# Designing a Minibinder for a Methionine Synthase Activation Region

The target is the activation region of vitamin B12-dependent methionine synthase from Bacillota.

Target sequence: MNINYDEVLHYLGYHNNHRPYENTKELITECISEIKGIAQKQYVYDIFDTEHKDGKILLKQSNVTLYGHDIAHHLKHSSKTALMAVTLGLEVDKRISLYLRINPTKGLILDACASAAVEALCDEVEGKIRLKAASEGLYITSRYSPGYGDLPLCLQGDIAAALDTYRKIGLAVTKDFLLAPRKSVIAIIGVQQVLPDKRGCGNKCKLCSAVNCQYRKGENFFE

Starting binder sequence: MRRRRRIYRRLGRKIYRKLRRVMKLMDKLQRFQYFRRRRKFKKFRKRFQDAVFELLQLLEESDQ

In silico complex, binder last:
């Protein structure tokens, strides 16, 4: 697991050229190391044939139907859809809760490190999906999660069931449609012949941890 | 509860106020994640990040 220090700074509200003093930097480094030691990384994904019908998106071979204007736009060129789920495991959640009680500053820093870590795991799984799509001459969209735009949060339950996340990776969906462990992610990725625009990933390639980015392929010029 | 107050007193009054604000914003972020109030989620996430940054700056200043 490769936790990006600059991404941790972002979660802590650092921006522009702000940099922490040595004591805070040491605490961040310690928390990064602690997350690496206690995280129990697990993931699952699957890829479904996609049918666009009546403004809805049907994932064939599943009971999942996606609806909402924003997801329909996001997947408008997608012939297949990947569903993915990741988790860092319960020990990360427990450690953050402990520190928030006994050393709140460390608890906040550990929480930010865990957020960066779960995003790094998402990038890793997305990379696997990208390579699988590329082997078929296809591109992928950025990740899109339930609760963003007009995609209902309740779809977390349907996606978790379709991926069998509780049995496979210990990831449950609560009655309020939140994930347990809390440092977990469910995401939707389109698979398509058309290269998607960069709107979903933004323009911060220098801060991006993507190793196999389809927009930086053959790129690394010294301008 | 009593243990939380003891920790807060050792951080100093100014640091204690910032920490309290950060914890309130964290609680609100968790609640907004539970409900269909996603447009407010981005607003509170940014406020949370700003509050965390201010707390860390204050702690670094007190280390002088």
């Amino acid at each position: 697991m490769n936790i990006n220090y600059d991404e941790v700074l972002h979660y802590l509200g650092y921006h522009n050229n702000h940099r922490p003093y040595e004591n805070t930097k040491e605490l961040i480094t310690e928390c990064i190391s602690e997350i690496k030691g206690i995280a129990q990384k697990q993931y699952v994904y699957d890829i479904f044939d996609t049918e666009h019908k009546d403004g809805k998106i049907l994932l064939k071979q599943s009971n999942v139907t996606l609806y909402g204007h924003d997801i329909a736009h996001h997947l408008k060129h997608s012939s297949k859809t990947a569903l993915m789920a990741v988790t860092l495991g319960l020990e990360v959640d427990k450690r953050i809760s402990l520190y928030l009680r006994i050393n709140p500053t460390k608890g906040l820093i550990l929480d930010a490190c865990a957020s960066a870590a779960v995003e790094a795991l998402c990038d890793e799984v997305e990379g696997k999906i990208r390579l699988k799509a590329a082997s078929e001459g296809l591109y992928i969209t950025s990740r899109y999660s339930p609760g963003y735009g007009d995609l209902p949060l309740c779809l977390q339950g349907d996606i978790a069931a379709a991926l069998d996340t509780y049995r496979k990776i210990g990831l449950a969906v609560t009655k309020d449609f939140l994930l347990a462990p809390r440092k977990s992610v469910i995401a939707i990725i389109g698979v398509q012949q058309v290269l998607p625009d960069k709107r979903g990933c933004g323009n911060k390639c220098k801060l991006c941890s993507a190793v196999n980015c389809q927009y930086r392929k053959g790129e690394n010029f010294f301008e | 509860m009593r243990r939380r107050r003891r920790i807060y007193r050792r951080l100093g009054r100014k640091i204690y106020r910032k920490l309290r604000r950060v914890m309130k914003l964290m609680d609100k972020l968790q609640r907004f994640q539970y409900f269909r109030r996603r447009r407010k989620f981005k607003k509170f996430r940014k406020r949370f990040q700003d509050a965390v940054f201010e707390l860390l700056q204050l702690l670094e200043e007190s280390d002088q």

All structures and binding effects here are computed, and confirming them would take experiments.

## The central loop and second helix

The first design is M26A+Y34A+D63T. In the starting binder, our initial template, Met26 grazes target Leu100, Leu108 and Asp111, Tyr34 grazes target Leu153, and Asp63 grazes target Asn23. The predicted result is that binding deteriorates. No reliable binding mode emerges. Trimming two large side chains may remove useful surface, but no single mutation can be blamed.

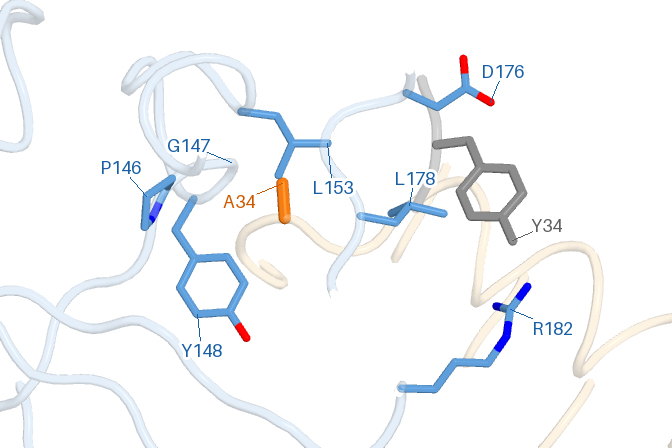
Y34A overlaid on the template's pose near target Leu153, Leu178 and Arg182, with the old side chain gray, the new one orange and target residues blue. Throughout, dashed lines are the polar contacts of just the one model drawn; the description keeps to bonds found in a majority of the models.

F53R replaces a second-helix ring that rests against target Gly13, Tyr14 and His18, while its backbone hydrogen-bonds to that of target Leu12. Built from the template, this variant is predicted to be the weaker binder. Its placement is uncertain, perhaps because flexible, charged arginine is a poor substitute for a flat, nonpolar ring.

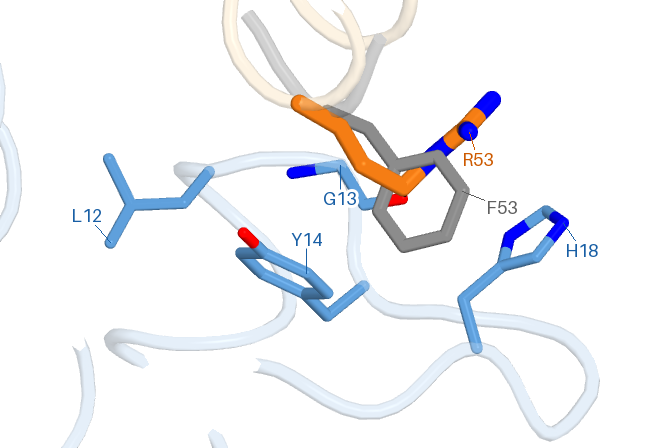
F53R beside target Leu12, Gly13, Tyr14 and His18.

R38V+F53I+E60M changes the same ring, along with Arg38, which has no stable contact, and Glu60, which hydrogen-bonds to target Tyr21 and Thr24. These mutations probably leave the binder attached less tightly. Again the model cannot settle on a position. Losing the ring, the glutamate's hydrogen bonds, or both could be responsible.

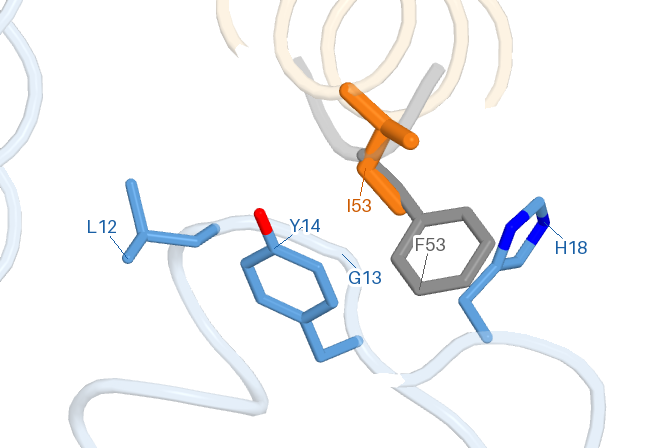
F53I beside target Leu12, Gly13, Tyr14 and His18.

L59E alters a second-helix leucine lying against target Thr105. Against the template, it wins on predicted affinity. Glu59 keeps the packing and adds a hydrogen bond to the threonine, whose hydroxyl plausibly prefers a polar partner. Binder Met26 also settles against target Leu100. This design becomes the template.

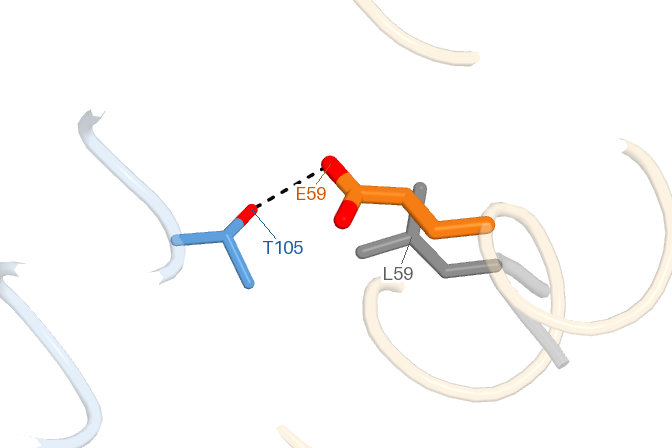
L59E beside target Thr105.

F41Y adds a hydroxyl to a second-helix ring with no lasting target contact. With it, the binder is expected to hold the target about as firmly. Tyr41 finds no partner either, which likely explains the tie, and the template stands.

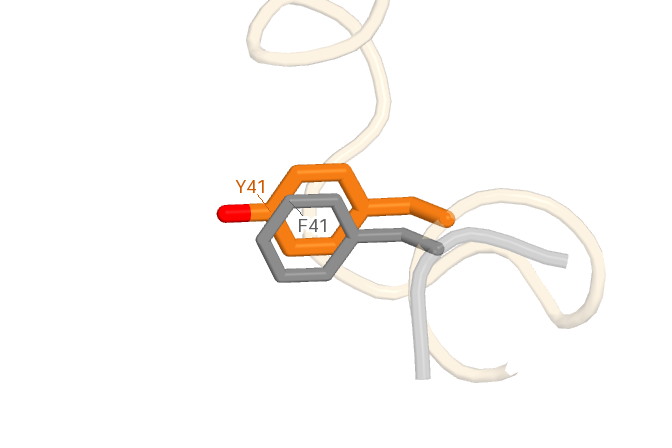
F41Y, with no target residue close enough to draw.

## The two helical faces

M26Y changes a first-helix methionine that now packs against target Leu100, Leu108 and Asp111. The calculation says that binding improves. Tyr26 retains those neighbors and hydrogen-bonds to Asp111, suggesting that a ring tipped with a hydroxyl suits this mixed nonpolar and acidic patch. In the binder's loop, Phe35 gains packing against target Gly147 and Leu153, and Arg36 forms a salt bridge with target Glu119. The mutation joins the template.

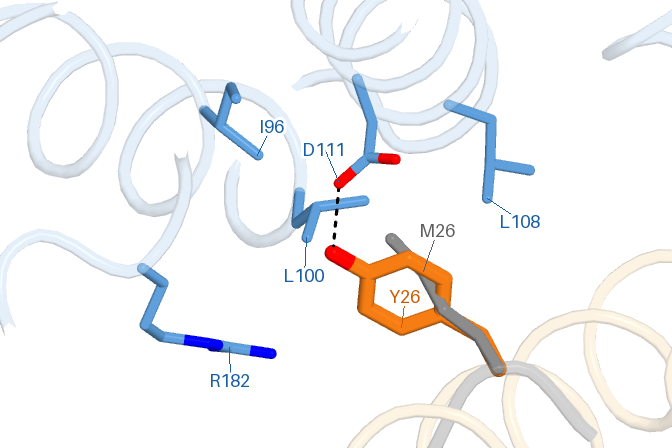
M26Y among target Leu100, Leu108 and Asp111.

K42R swaps a second-helix lysine that has no regular partner on the target. The resulting variant is predicted to be neither stronger nor weaker than the template. Arg42 keeps the charge and also makes no lasting contact, so the target probably senses little difference. It is not retained.

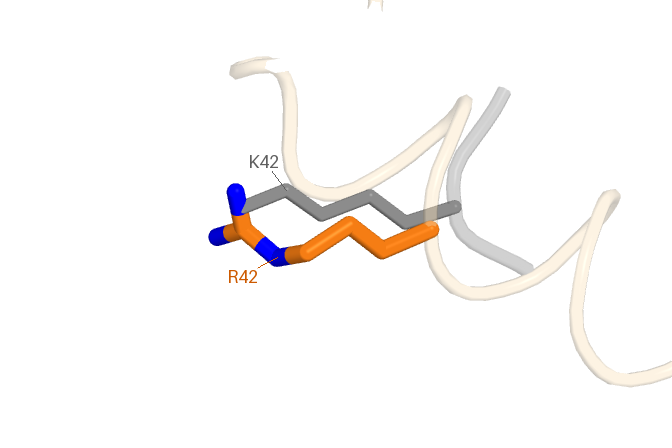
K42R, with no target residue within drawing range.

F53L+L56D+Q64L alters Phe53 on the target's Leu12-to-His18 stretch, Leu56 against target Leu12 and Tyr14, and terminal Gln64 against target Tyr21. The binder probably now binds far less tightly. No dependable complex is modelled. Removing the ring while putting a charge against nonpolar side chains is a plausible cause, although the individual effects cannot be separated.

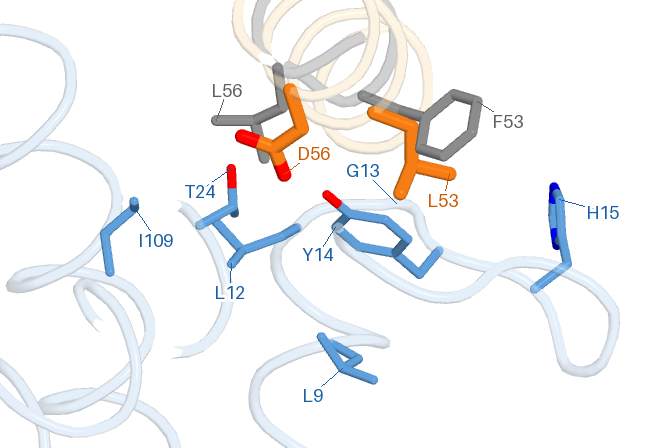
F53L+L56D overlaid on the template's pose near target Leu12, Tyr14, Thr24 and Ile109.

F41Y+V52L revisits noncontacting Phe41 and changes Val52, which touches target Leu12. The pair beats the template on computed affinity. Leu52 reaches target Leu108 as well as Leu12, while Tyr41 remains unengaged. Since F41Y alone was neutral, better filling by the longer leucine is the likely reason. Binder Gln30 and Phe53 lose their hydrogen bonds to target Arg182 and Leu12, respectively, and Gln64 leaves target Tyr21. Both mutations are carried forward.

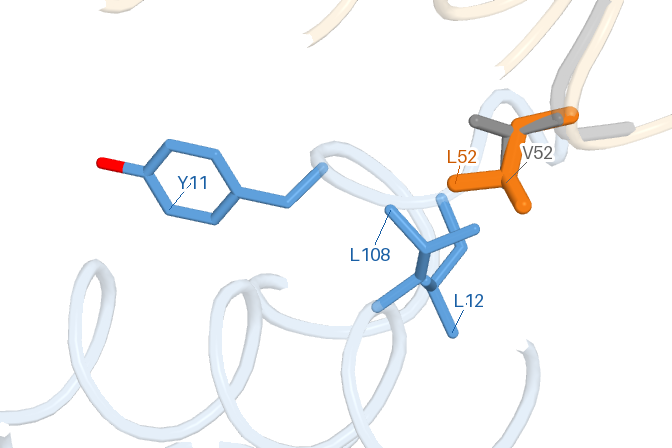
V52L among target Tyr11, Leu12 and Leu108.

Q57R lengthens a second-helix side chain that only brushes target Tyr14. In the model, the binder holds on about as firmly. Arg57 hydrogen-bonds to the backbone of target Arg19 and packs against target Tyr21. Binder Glu60 gains a hydrogen bond to target Tyr14, while Gln49 loses contact with target Gly13. The added contacts bring no clear benefit, so the template stays.

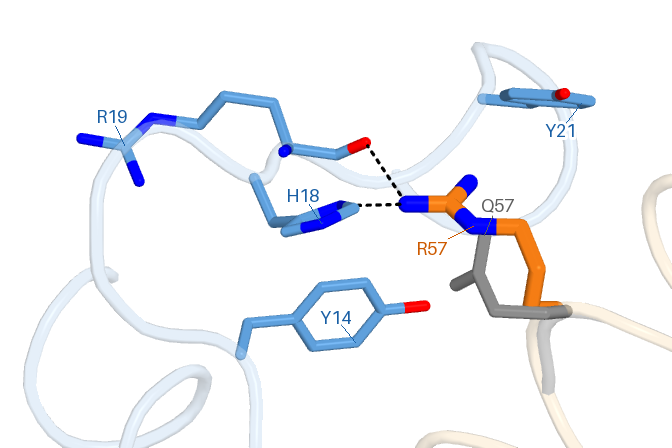
Q57R near target Tyr14, His18, Arg19 and Tyr21.

## The loop and the edges of the interface

R38H+R45F+D63A changes loop residue Arg38, now hydrogen-bonded to the backbone of target Gly149, plus Arg45 and Asp63, which skim target Tyr11 and Asn23, respectively. The prediction is that binding improves. His38 bonds to the backbone of target Gly147, Phe45 packs against Tyr11, and Ala63 remains peripheral. Binder Leu56 also reaches target Thr24, and Glu60 hydrogen-bonds to target Asn23. The new aromatic pairing may help, but the credit belongs to the set, which enters the template.

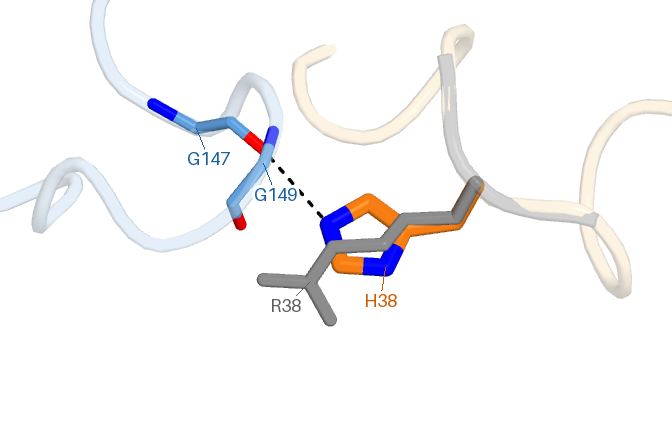
R38H beside target Gly147 and Gly149.

Q33E+K42R+F48Y alters Gln33, which brushes target Arg182, noncontacting Lys42, and Phe48, which packs against target Tyr11 and Leu108. This variant is expected to bind more weakly than the template. Glu33 forms no salt bridge, Arg42 stays unengaged, and Tyr48 keeps only Leu108. Binder Tyr34 and Arg36 also lose their holds on target Leu179 and Tyr148, respectively. K42R was neutral earlier, so suspicion falls on the other two mutations.

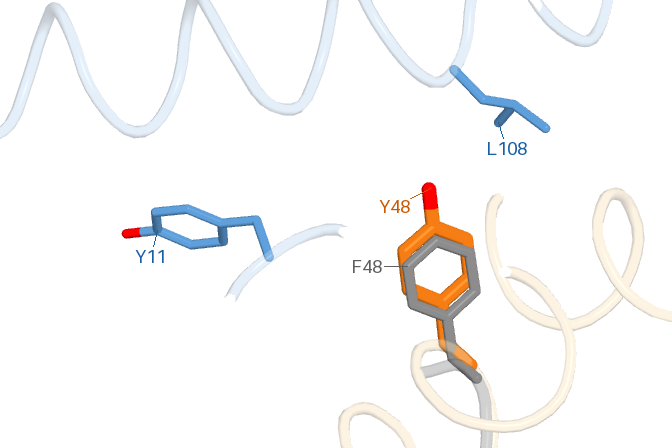
F48Y beside target Tyr11 and Leu108.

Y34Q replaces a loop tyrosine that packs against target Leu153, Leu178 and Leu179 and hydrogen-bonds to the Leu179 backbone. It probably loosens binding. Gln34 merely grazes target Leu153, Asp176 and Leu178, and the binder shifts. Its Phe35, Arg36 and Leu56 lose contacts, although Glu60 gains some. The ring appears to anchor the loop on a leucine patch that glutamine cannot cover.

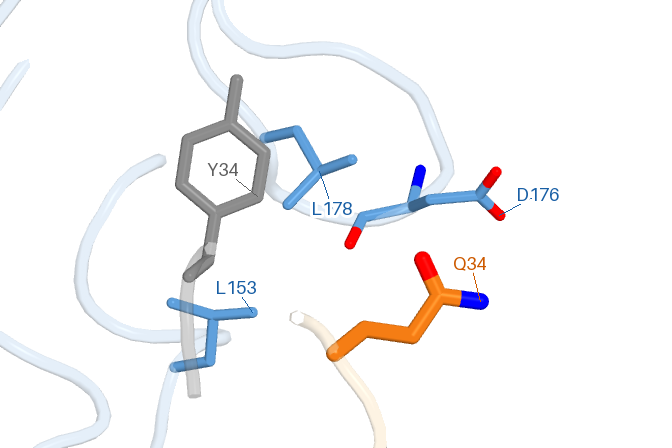
Y34Q near target Leu153, Asp176 and Leu178, with the old binder overlaid on the new pose.

Q30V changes a first-helix residue whose backbone again hydrogen-bonds to target Arg182. It roughly ties with the template on predicted affinity. Val30 packs against the arginine instead, perhaps exchanging one modest interaction for another. The template keeps its glutamine.

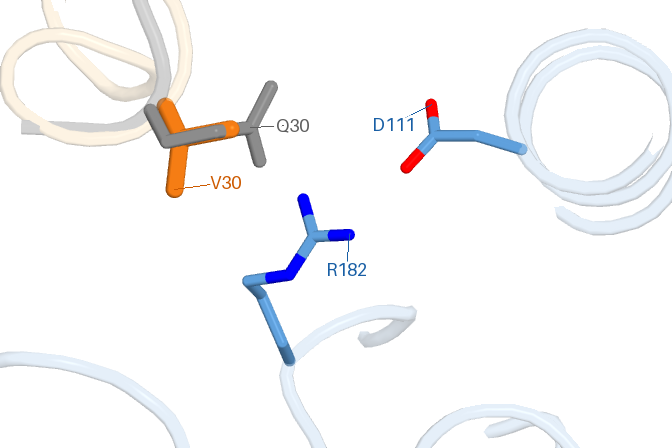
Q30V near target Asp111 and Arg182.

Q57R+E60D alters Gln57, which skims target Tyr14 and Tyr21, and Glu60, which packs against target Tyr21 and hydrogen-bonds to target Asn23 and Thr24. With this pair, the modelled binder holds the target less firmly. Arg57 hydrogen-bonds to Tyr21, and Asp60 bonds to Tyr21 and Thr24 but no longer to Asn23. Binder Ala63 packs against Asn23, while Gln30 and Phe35 lose contacts. Because Q57R was neutral on an earlier template, aspartate's shorter reach is the likelier cause. Neither mutation is kept.

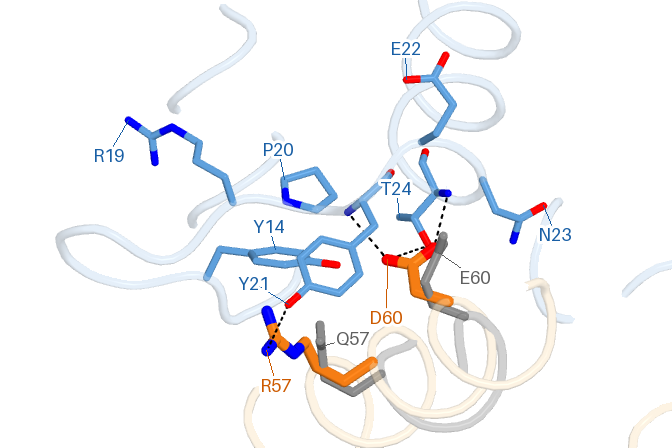
Q57R+E60D near target Tyr14, Tyr21, Asn23 and Thr24.

## What the target favors

The best design carries M26Y+R38H+F41Y+R45F+V52L+L59E+D63A. It is predicted to bind far better than the starting sequence, with a confidently modelled interface.

Final binder sequence: MRRRRRIYRRLGRKIYRKLRRVMKLYDKLQRFQYFRRHRKYKKFFKRFQDALFELLQLEEESAQ

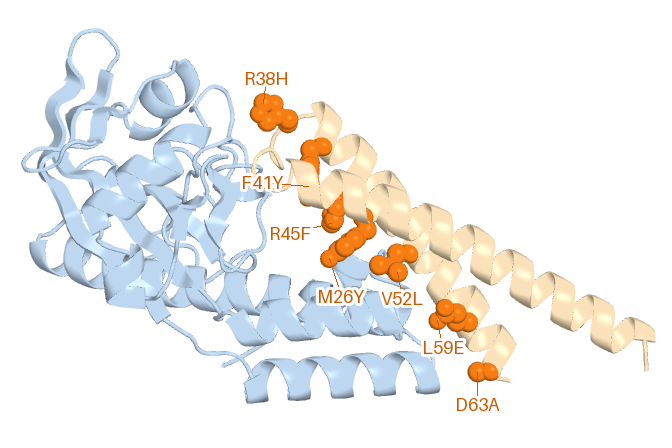
The final complex, with the target pale blue, the binder pale orange and side chains that differ from the start as orange spheres.

The predictions favor a nonpolar core. Binder Leu19, Val22 and Met23 cover target Pro104, Leu108 and Leu100. On the second helix, Phe45 and Phe48 meet target Tyr11, Leu52 spans target Leu12 and Leu108, and Phe53 and Leu56 lie along target Leu12 to Tyr14.

They also favor tyrosines where packing and hydrogen bonding coincide: binder position 26 at target Leu100, Leu108 and Asp111, and position 34 at target Leu153, Leu178 and Leu179. Binder residues 35 to 38 extend the loop's hold across target Gly147 and Tyr148. Glutamates suit binder position 59, facing target Thr105, and position 60, facing target Asn23 and Thr24.

The models argue against replacing the binder's rings at 34 and 53 and, less directly, against a charge at 56, a hydroxyl at 48 or a shorter acid at 60. The single substitutions tried at binder positions 30, 41, 42 and 57 make little predicted difference.